A nanobody against the C-terminal domain of a terminase large subunit

The target is a terminase large subunit gp17-like C-terminal domain-containing protein from an unclassified member of the Planctomycetota, and the sequence shown may be just one of its domains.

Target sequence: MMDWLFKSGSETRLVKRYQRLRQIGRQLNNETLPRYLPRSAFETCARKLGLWHRGTLVFDSEDEMGVLMDYCLHDFRPKAGNAVQQYAAEANPDPGSDEYAVLKAMLESFYTVVQVKRVVPGVGIGVADLWAPGCEYLLVDIGFSGSAREGWMLATRILPFAGFVTTSGTGLPVDAGTLKEIQRTILPRHRTDKDGRCQLHGGRQKAADLAAGIIRLCLSRHAMKRIRYVDAPRPPGG

The binder is a nanobody, numbered sequentially along its chain rather than by an antibody scheme.

Starting sequence: DVQLVESGGGLVQPGGSLRLSCAASESSYGIQMVAWYRQGPGEQRELVAVIFLDRPTFYADSVKGRFTISRDNAKNMVYLLMSNLRPEDTAVYYCNRFRGGPWGQGTQVTVSS

Predicted starting complex, target first:
Amino acid sequence: MMDWLFKSGSETRLVKRYQRLRQIGRQLNNETLPRYLPRSAFETCARKLGLWHRGTLVFDSEDEMGVLMDYCLHDFRPKAGNAVQQYAAEANPDPGSDEYAVLKAMLESFYTVVQVKRVVPGVGIGVADLWAPGCEYLLVDIGFSGSAREGWMLATRILPFAGFVTTSGTGLPVDAGTLKEIQRTILPRHRTDKDGRCQLHGGRQKAADLAAGIIRLCLSRHAMKRIRYVDAPRPPGG
Amino acid sequence: DVQLVESGGGLVQPGGSLRLSCAASESSYGIQMVAWYRQGPGEQRELVAVIFLDRPTFYADSVKGRFTISRDNAKNMVYLLMSNLRPEDTAVYYCNRFRGGPWGQGTQVTVSS
Repeated sequence: MMDWLFKSGSETRLVKRYQRLRQIGRQLNNETLPRYLPRSAFETCARKLGLWHRGTLVFDSEDEMGVLMDYCLHDFRPKAGNAVQQYAAEANPDPGSDEYAVLKAMLESFYTVVQVKRVVPGVGIGVADLWAPGCEYLLVDIGFSGSAREGWMLATRILPFAGFVTTSGTGLPVDAGTLKEIQRTILPRHRTDKDGRCQLHGGRQKAADLAAGIIRLCLSRHAMKRIRYVDAPRPPGG
Repeated sequence: DVQLVESGGGLVQPGGSLRLSCAASESSYGIQMVAWYRQGPGEQRELVAVIFLDRPTFYADSVKGRFTISRDNAKNMVYLLMSNLRPEDTAVYYCNRFRGGPWGQGTQVTVSS
């Protein structure tokens, strides 16, 4: 049952909980989890995402660096597990804590394309998961609730919580042409649940390939625009 | 919580150089990614360069080959050496944790003849 908001009191409690969880997630993403990434993770992941050009990382926005970091933390999976798995095993937080809730959501997270179906001002957006037919989420994001419009599509990582989801803090806009290319290129290689029920995706080798495929196609279409915009002469001095 | 403070901006002629400093209030070892950003007049803030604790540096294409980011963990400092400055480099420069906040006041760099 996805009845997330009928009363103003429930909205206030949800937003306050979201804000606490988001603060913890930002600290984990920016300070704690990166410690578990080996040096090789960034080059390996950048190559998979099409961000490695002529021996270096090339970006034109903070969002691209954020997308790379997100992919590294979740989808670079050495034998010891990804960065989230490694930290969660070491920290072993109290099951009643907000840190536990965030780590659990990160462990259950999945990359997908969502479409905005409705806007809930001051709270978030109702989205449909285009890789899990029949699944809709309340995506809590106060800032995005102020600018989002129905029909917009976003490629992002979904962190599931009880009664709502968040993003990992990064995302890529998806237009109709890009979606069509993703569907033609990626879907034959990956399968969704046949029932269309709201079952959350699991983190597997195929999940990392799906994420990379989506990201790579989104970035390649933006790379054409970056080429028109770029006039820098050369790589950094070594 | 570690605080980051920018300094070293100023007025410089085209082709000149400046070195910006980013001072941490305490050990910056726990900060994995420190970035320099800039915001020109009427523009959105943009990422310029990123340095990881012990990893290679990354640069925006517009500054690659002219700017160098570096880190001195013993002094809790991150630097941005800017060479061959152009008028379009005129901006307020900020250092911050990558995707962190809140923002400092920044340091003004003006490239003018």

The site on the target combines helical residues, including E31, R35, R39, F42, E62, M65 and M69, with a short strand, L57 to F59, and nearby loops. All structures and effects on binding described here are a model's plausible estimates, and none has been measured. Each mutant is compared with its parent, the best design up to that point.

The first mutation is F58A, in CDR2, where the phenylalanine rests against the target's L57 and F59. It is predicted to stabilize the complex greatly, and the mutant becomes the parent. Alanine keeps both contacts and also meets the target's M65. Elsewhere, binder Q32 gains a backbone hydrogen bond to target E31, and binder M33 and P56 reach target N30 and F42, respectively. The ring was probably too bulky, and a methyl group lets the surfaces settle together.

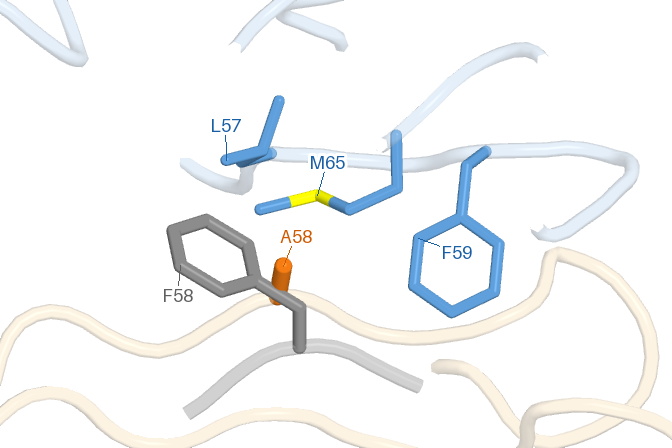
F58A beside target L57, F59 and M65, with the old side chain in gray, the new one in orange and target residues in blue. The close-ups each come from a single predicted structure, whose polar contacts are dashed; the text goes by what most predictions agree on, which may be fewer bonds.

D54A replaces a CDR2 aspartate that makes a backbone hydrogen bond with the target's R39. The mutant underperforms badly in silico and is dropped. Alanine hardly reaches R39, suggesting that the aspartate's negative charge helps hold this loop against the arginine.

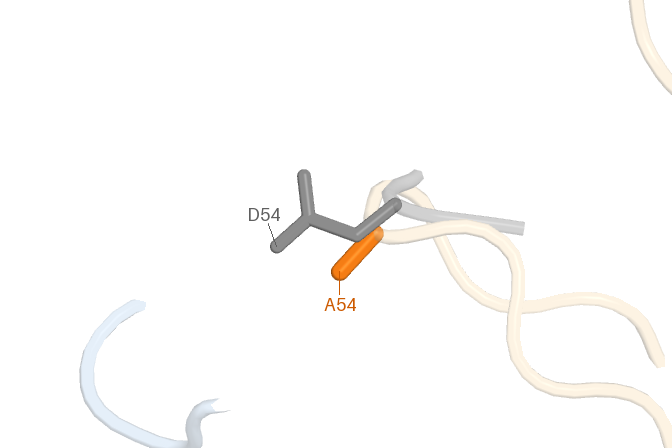
D54A, with no target residue near enough to be drawn.

R55G+R99S removes two arginines. R55 in CDR2 only grazes the target's R39, whereas R99 in CDR3 forms salt bridges with target E62 and D63 and a backbone hydrogen bond with R26. The pair is predicted to impair binding severely, so the parent stays. The model finds no reliable docked arrangement. Losing the salt bridges is the likelier cause, although the two mutations are not separated here.

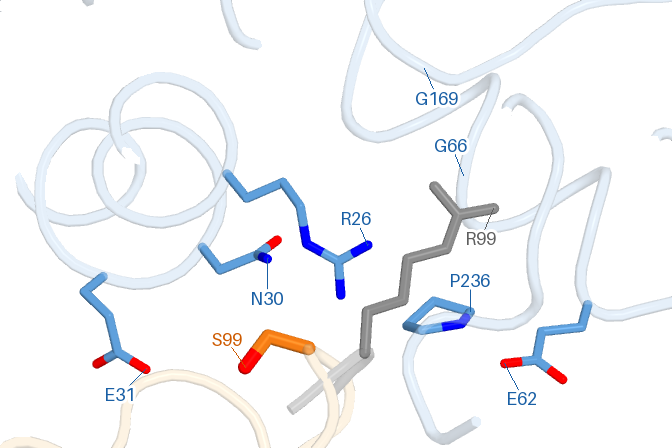
R99S, with target residues including R26, N30, E31, E62 and G169.

In Y59E, the CDR2 tyrosine being replaced lies against the target's T56 and pairs, backbone to backbone, with L57 and F59. A large loss of binding is predicted, and the mutation is discarded. Glutamate retains only faint contact with the strand, and binder Q32, M33 and F52 each lose an interaction, despite gains that include a salt bridge from binder D54 to target R39. The aromatic side chain may hold the backbone in position for pairing.

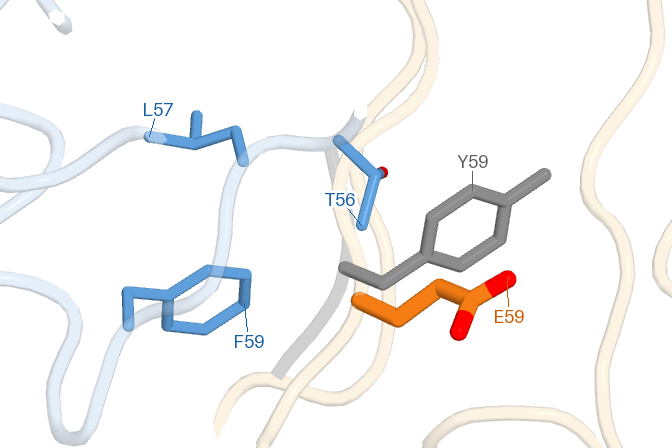
Y59E next to target T56, L57 and F59.

Y29R+R55G combines a mutation in CDR1, where Y29 has no lasting contact with the target, with another removal of R55 from the fringe of target R39. This mutant outperforms the parent in silico, and both mutations are carried forward. R29 also stays clear of the target and G55 only brushes R39, so the contacts do not explain the gain. Glycine might relieve repulsion between arginines, but neither mutation can be credited alone. Its acceptability here does point to R99S as the earlier problem.

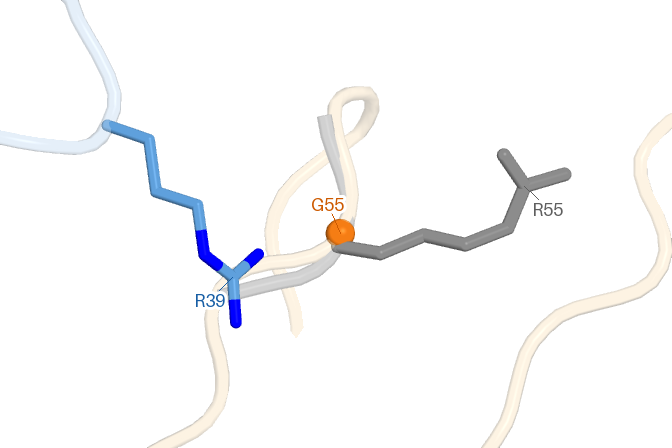
R55G near target R39.

Q32K+P56E introduces two charges. Q32 in CDR1 has a backbone hydrogen bond to the target's E31 and leans on R35, while P56 in CDR2 sits against target R39 and F42. Together they are predicted to destabilize the complex strongly, and neither is kept. K32 trades the glutamine's contacts for one with target P34, perhaps repelled by R35. E56 still touches F42 and forms a salt bridge with R39, while binder K64 displaces Y59 at target T56. The new ion pair apparently cannot offset the other changes.

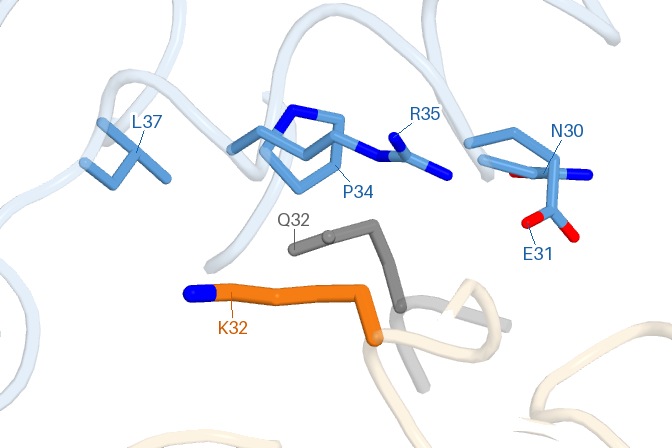
Q32K among target N30, E31, P34 and R35.

I31R+R99Y alters a CDR1 isoleucine that scarcely meets the target's E31, along with the arginine that bridges E62 and D63. Predicted binding falls sharply, leaving the parent in place. The nanobody shifts: Y99 lies against target N29, N30 and M69, R31 skims target R35, and framework Y37 loses its hold on target E62. Giving up the pairing with the acidic patch plausibly lets the binder slide, though R31 may contribute.

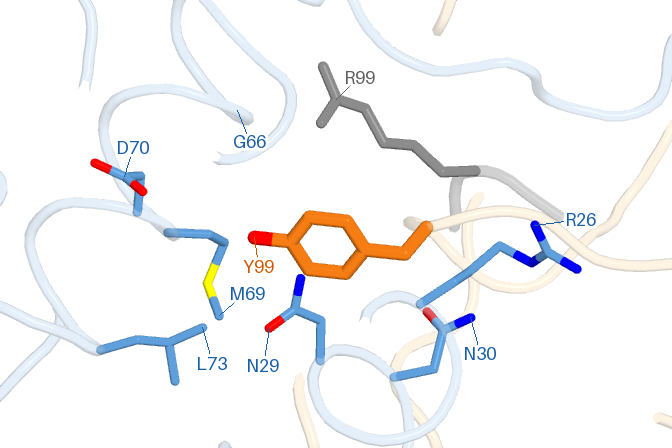
R99Y, with target residues including R26, N29, N30 and M69.

F98R changes the CDR3 phenylalanine that covers the target's E62 and M65. The mutation is predicted to diminish binding drastically and is rejected. No dependable pose emerges. Although an acid lies close by, this position seems to need a nonpolar surface against the methionine more than another positive charge.

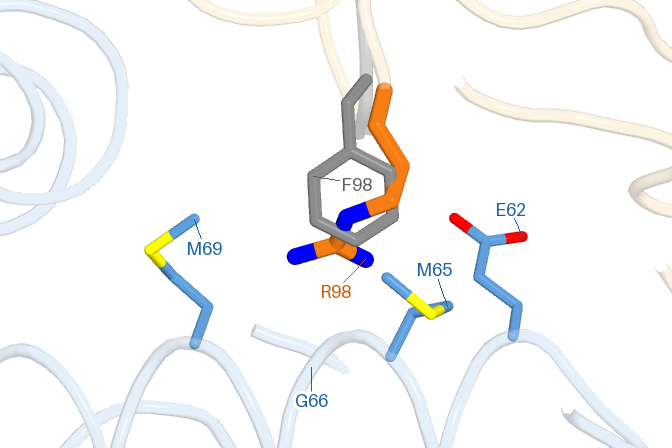
F98R beside target E62, M65, G66 and M69.

P56E is now made alone, replacing the proline that contacts the target's R39 and F42. It is predicted to impair binding and is not retained. The glutamate has only marginal contact with either residue, and binder K64 again takes over from Y59 at target T56. Proline probably supplies both loop shape and a compact nonpolar surface. The larger loss with Q32K+P56E suggests that the lysine carries its own cost.

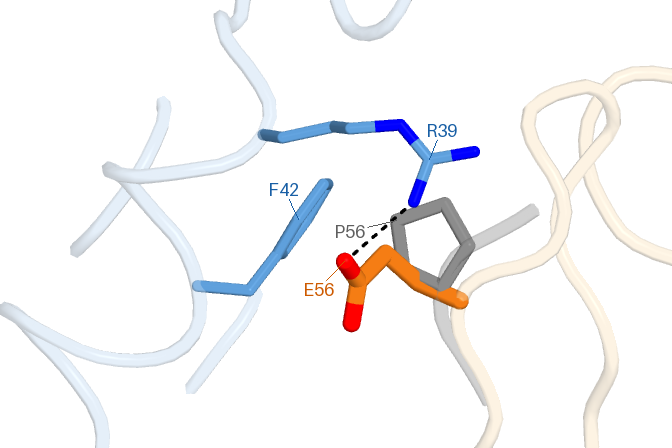
P56E near target R39 and F42.

F52Y+T57Y places two tyrosines in CDR2. F52 nestles among the target's F42, M65 and M69, and T57 lightly touches target L57. In silico, the mutant underperforms by a wide margin and is set aside. Y52 keeps F42 but loses both methionines, while Y57 makes little contact with the target. A hydroxyl may be unwelcome in this hydrophobic patch, though the added bulk at 57 could also matter.

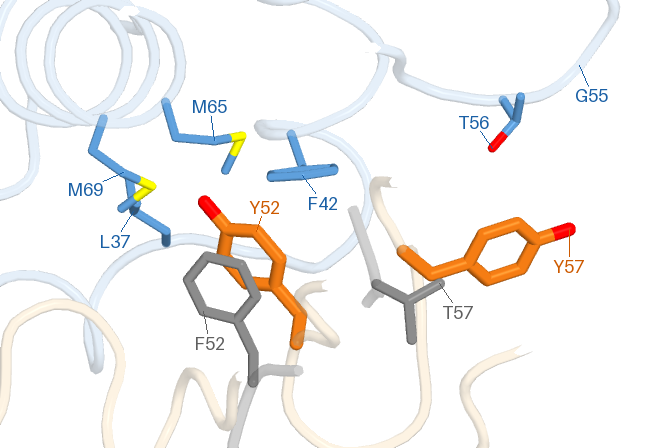
F52Y and T57Y, with target residues including F42, T56, M65 and M69.

F52V+Y59F shrinks that same phenylalanine and removes the hydroxyl from the tyrosine that touches target T56 and pairs with the strand. The combination is predicted to destabilize the complex, so the parent is unchanged. Binder F59 preserves the backbone pairing but not the T56 contact. V52 reaches only target F42, and framework Y37 lets go of target E62. Valine is probably too short to span the patch, but its share of the loss is uncertain.

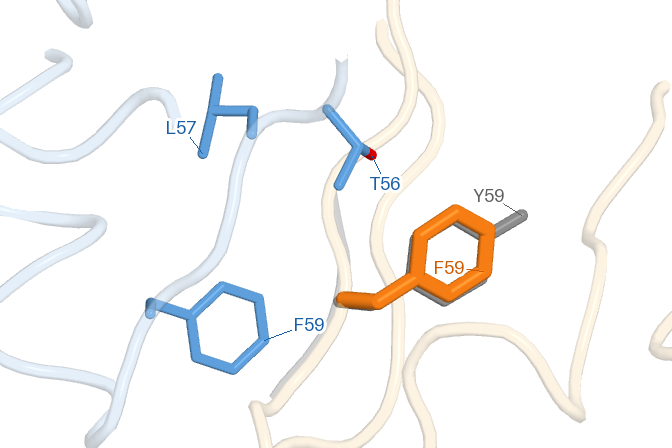
Y59F alongside target T56, L57 and F59.

G30Q+P56D replaces a CDR1 glycine at the edge of the target's E31 and R35, and the proline lying on R39 and F42. The mutant is predicted to diminish binding substantially and goes no further. Q30 remains peripheral. D56 forms a salt bridge with R39 but abandons F42, and binder Y59 once more yields target T56 to K64. As with glutamate, an acid seems a poor substitute for proline, although losing the flexible glycine may also hurt.

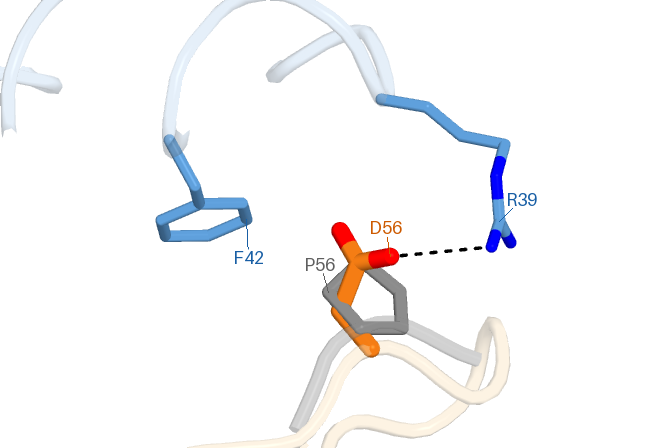
P56D beside target R39 and F42.

F98N+R99Q puts neutral amides in place of the CDR3 ring on target E62 and M65 and the arginine paired with E62 and D63. A severe impairment of binding is predicted, and the parent stands. The model cannot place this mutant with confidence, presumably because amides supply neither the hydrophobic cover nor the charge.

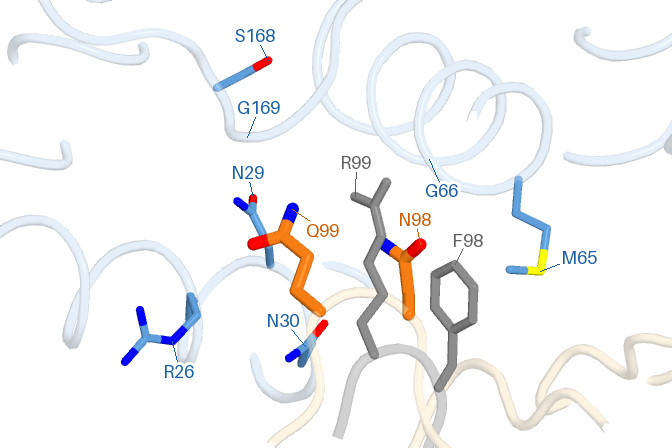
R99Q and F98N, with target residues including R26, N29, N30 and M65.

T57P+G100I changes the CDR2 threonine that just reaches the target's L57 and a CDR3 glycine with no stable contact. The pair is predicted to boost binding, and both mutations are adopted. I100 lies against target Q27, N30 and E31. P57 itself stays marginal, but binder G55 gains a backbone hydrogen bond to target R39 and binder P56 meets target W52 and L57, while framework Y37 loses its hydrogen bond to target E62. Isoleucine probably adds buried surface and proline may stiffen CDR2, though their contributions are not isolated.

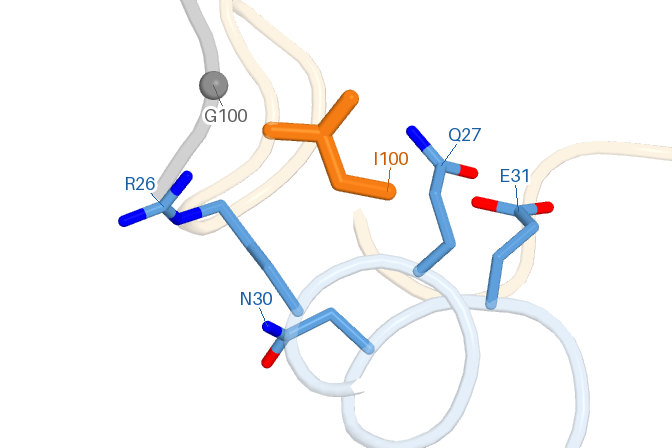
G100I against target R26, Q27, N30 and E31.

The best design overall carries Y29R+R55G+T57P+F58A+G100I. It far outperforms the starting nanobody in silico, and its interface is predicted with confidence.

Final sequence: DVQLVESGGGLVQPGGSLRLSCAASESSRGIQMVAWYRQGPGEQRELVAVIFLDGPPAYADSVKGRFTISRDNAKNMVYLLMSNLRPEDTAVYYCNRFRIGPWGQGTQVTVSS

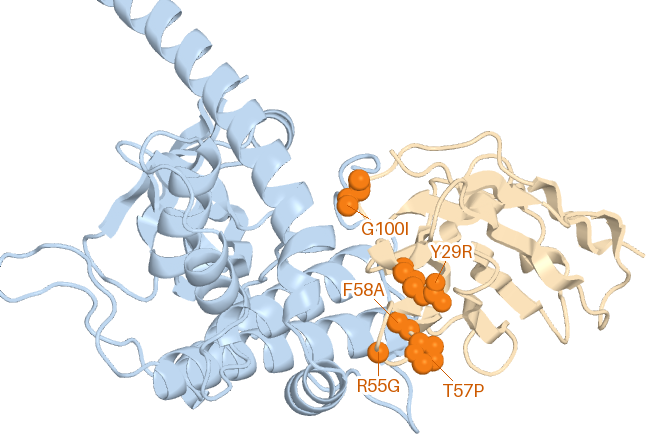
The final complex, with the target in pale blue, the binder in pale orange and side chains that differ from the start as orange spheres.

The predictions favor a binder that covers the target's hydrophobic residues and complements the charges around them. In CDR2, that means phenylalanine at 52 and proline at 56 against target F42 and its neighbors, a small alanine at 58, tyrosine at 59 along the target strand, and aspartate at 54 facing target R39. In CDR3, it means phenylalanine at 98 on target M65 and arginine at 99 opposite target E62 and D63. Q32 in CDR1 is best retained. R29 with G55, and P57 with I100, are supported only as pairs. The predictions disfavor bulk at 58, acids at 56 or 59, polar replacements at 98, and loss of the charge at 54 or 99.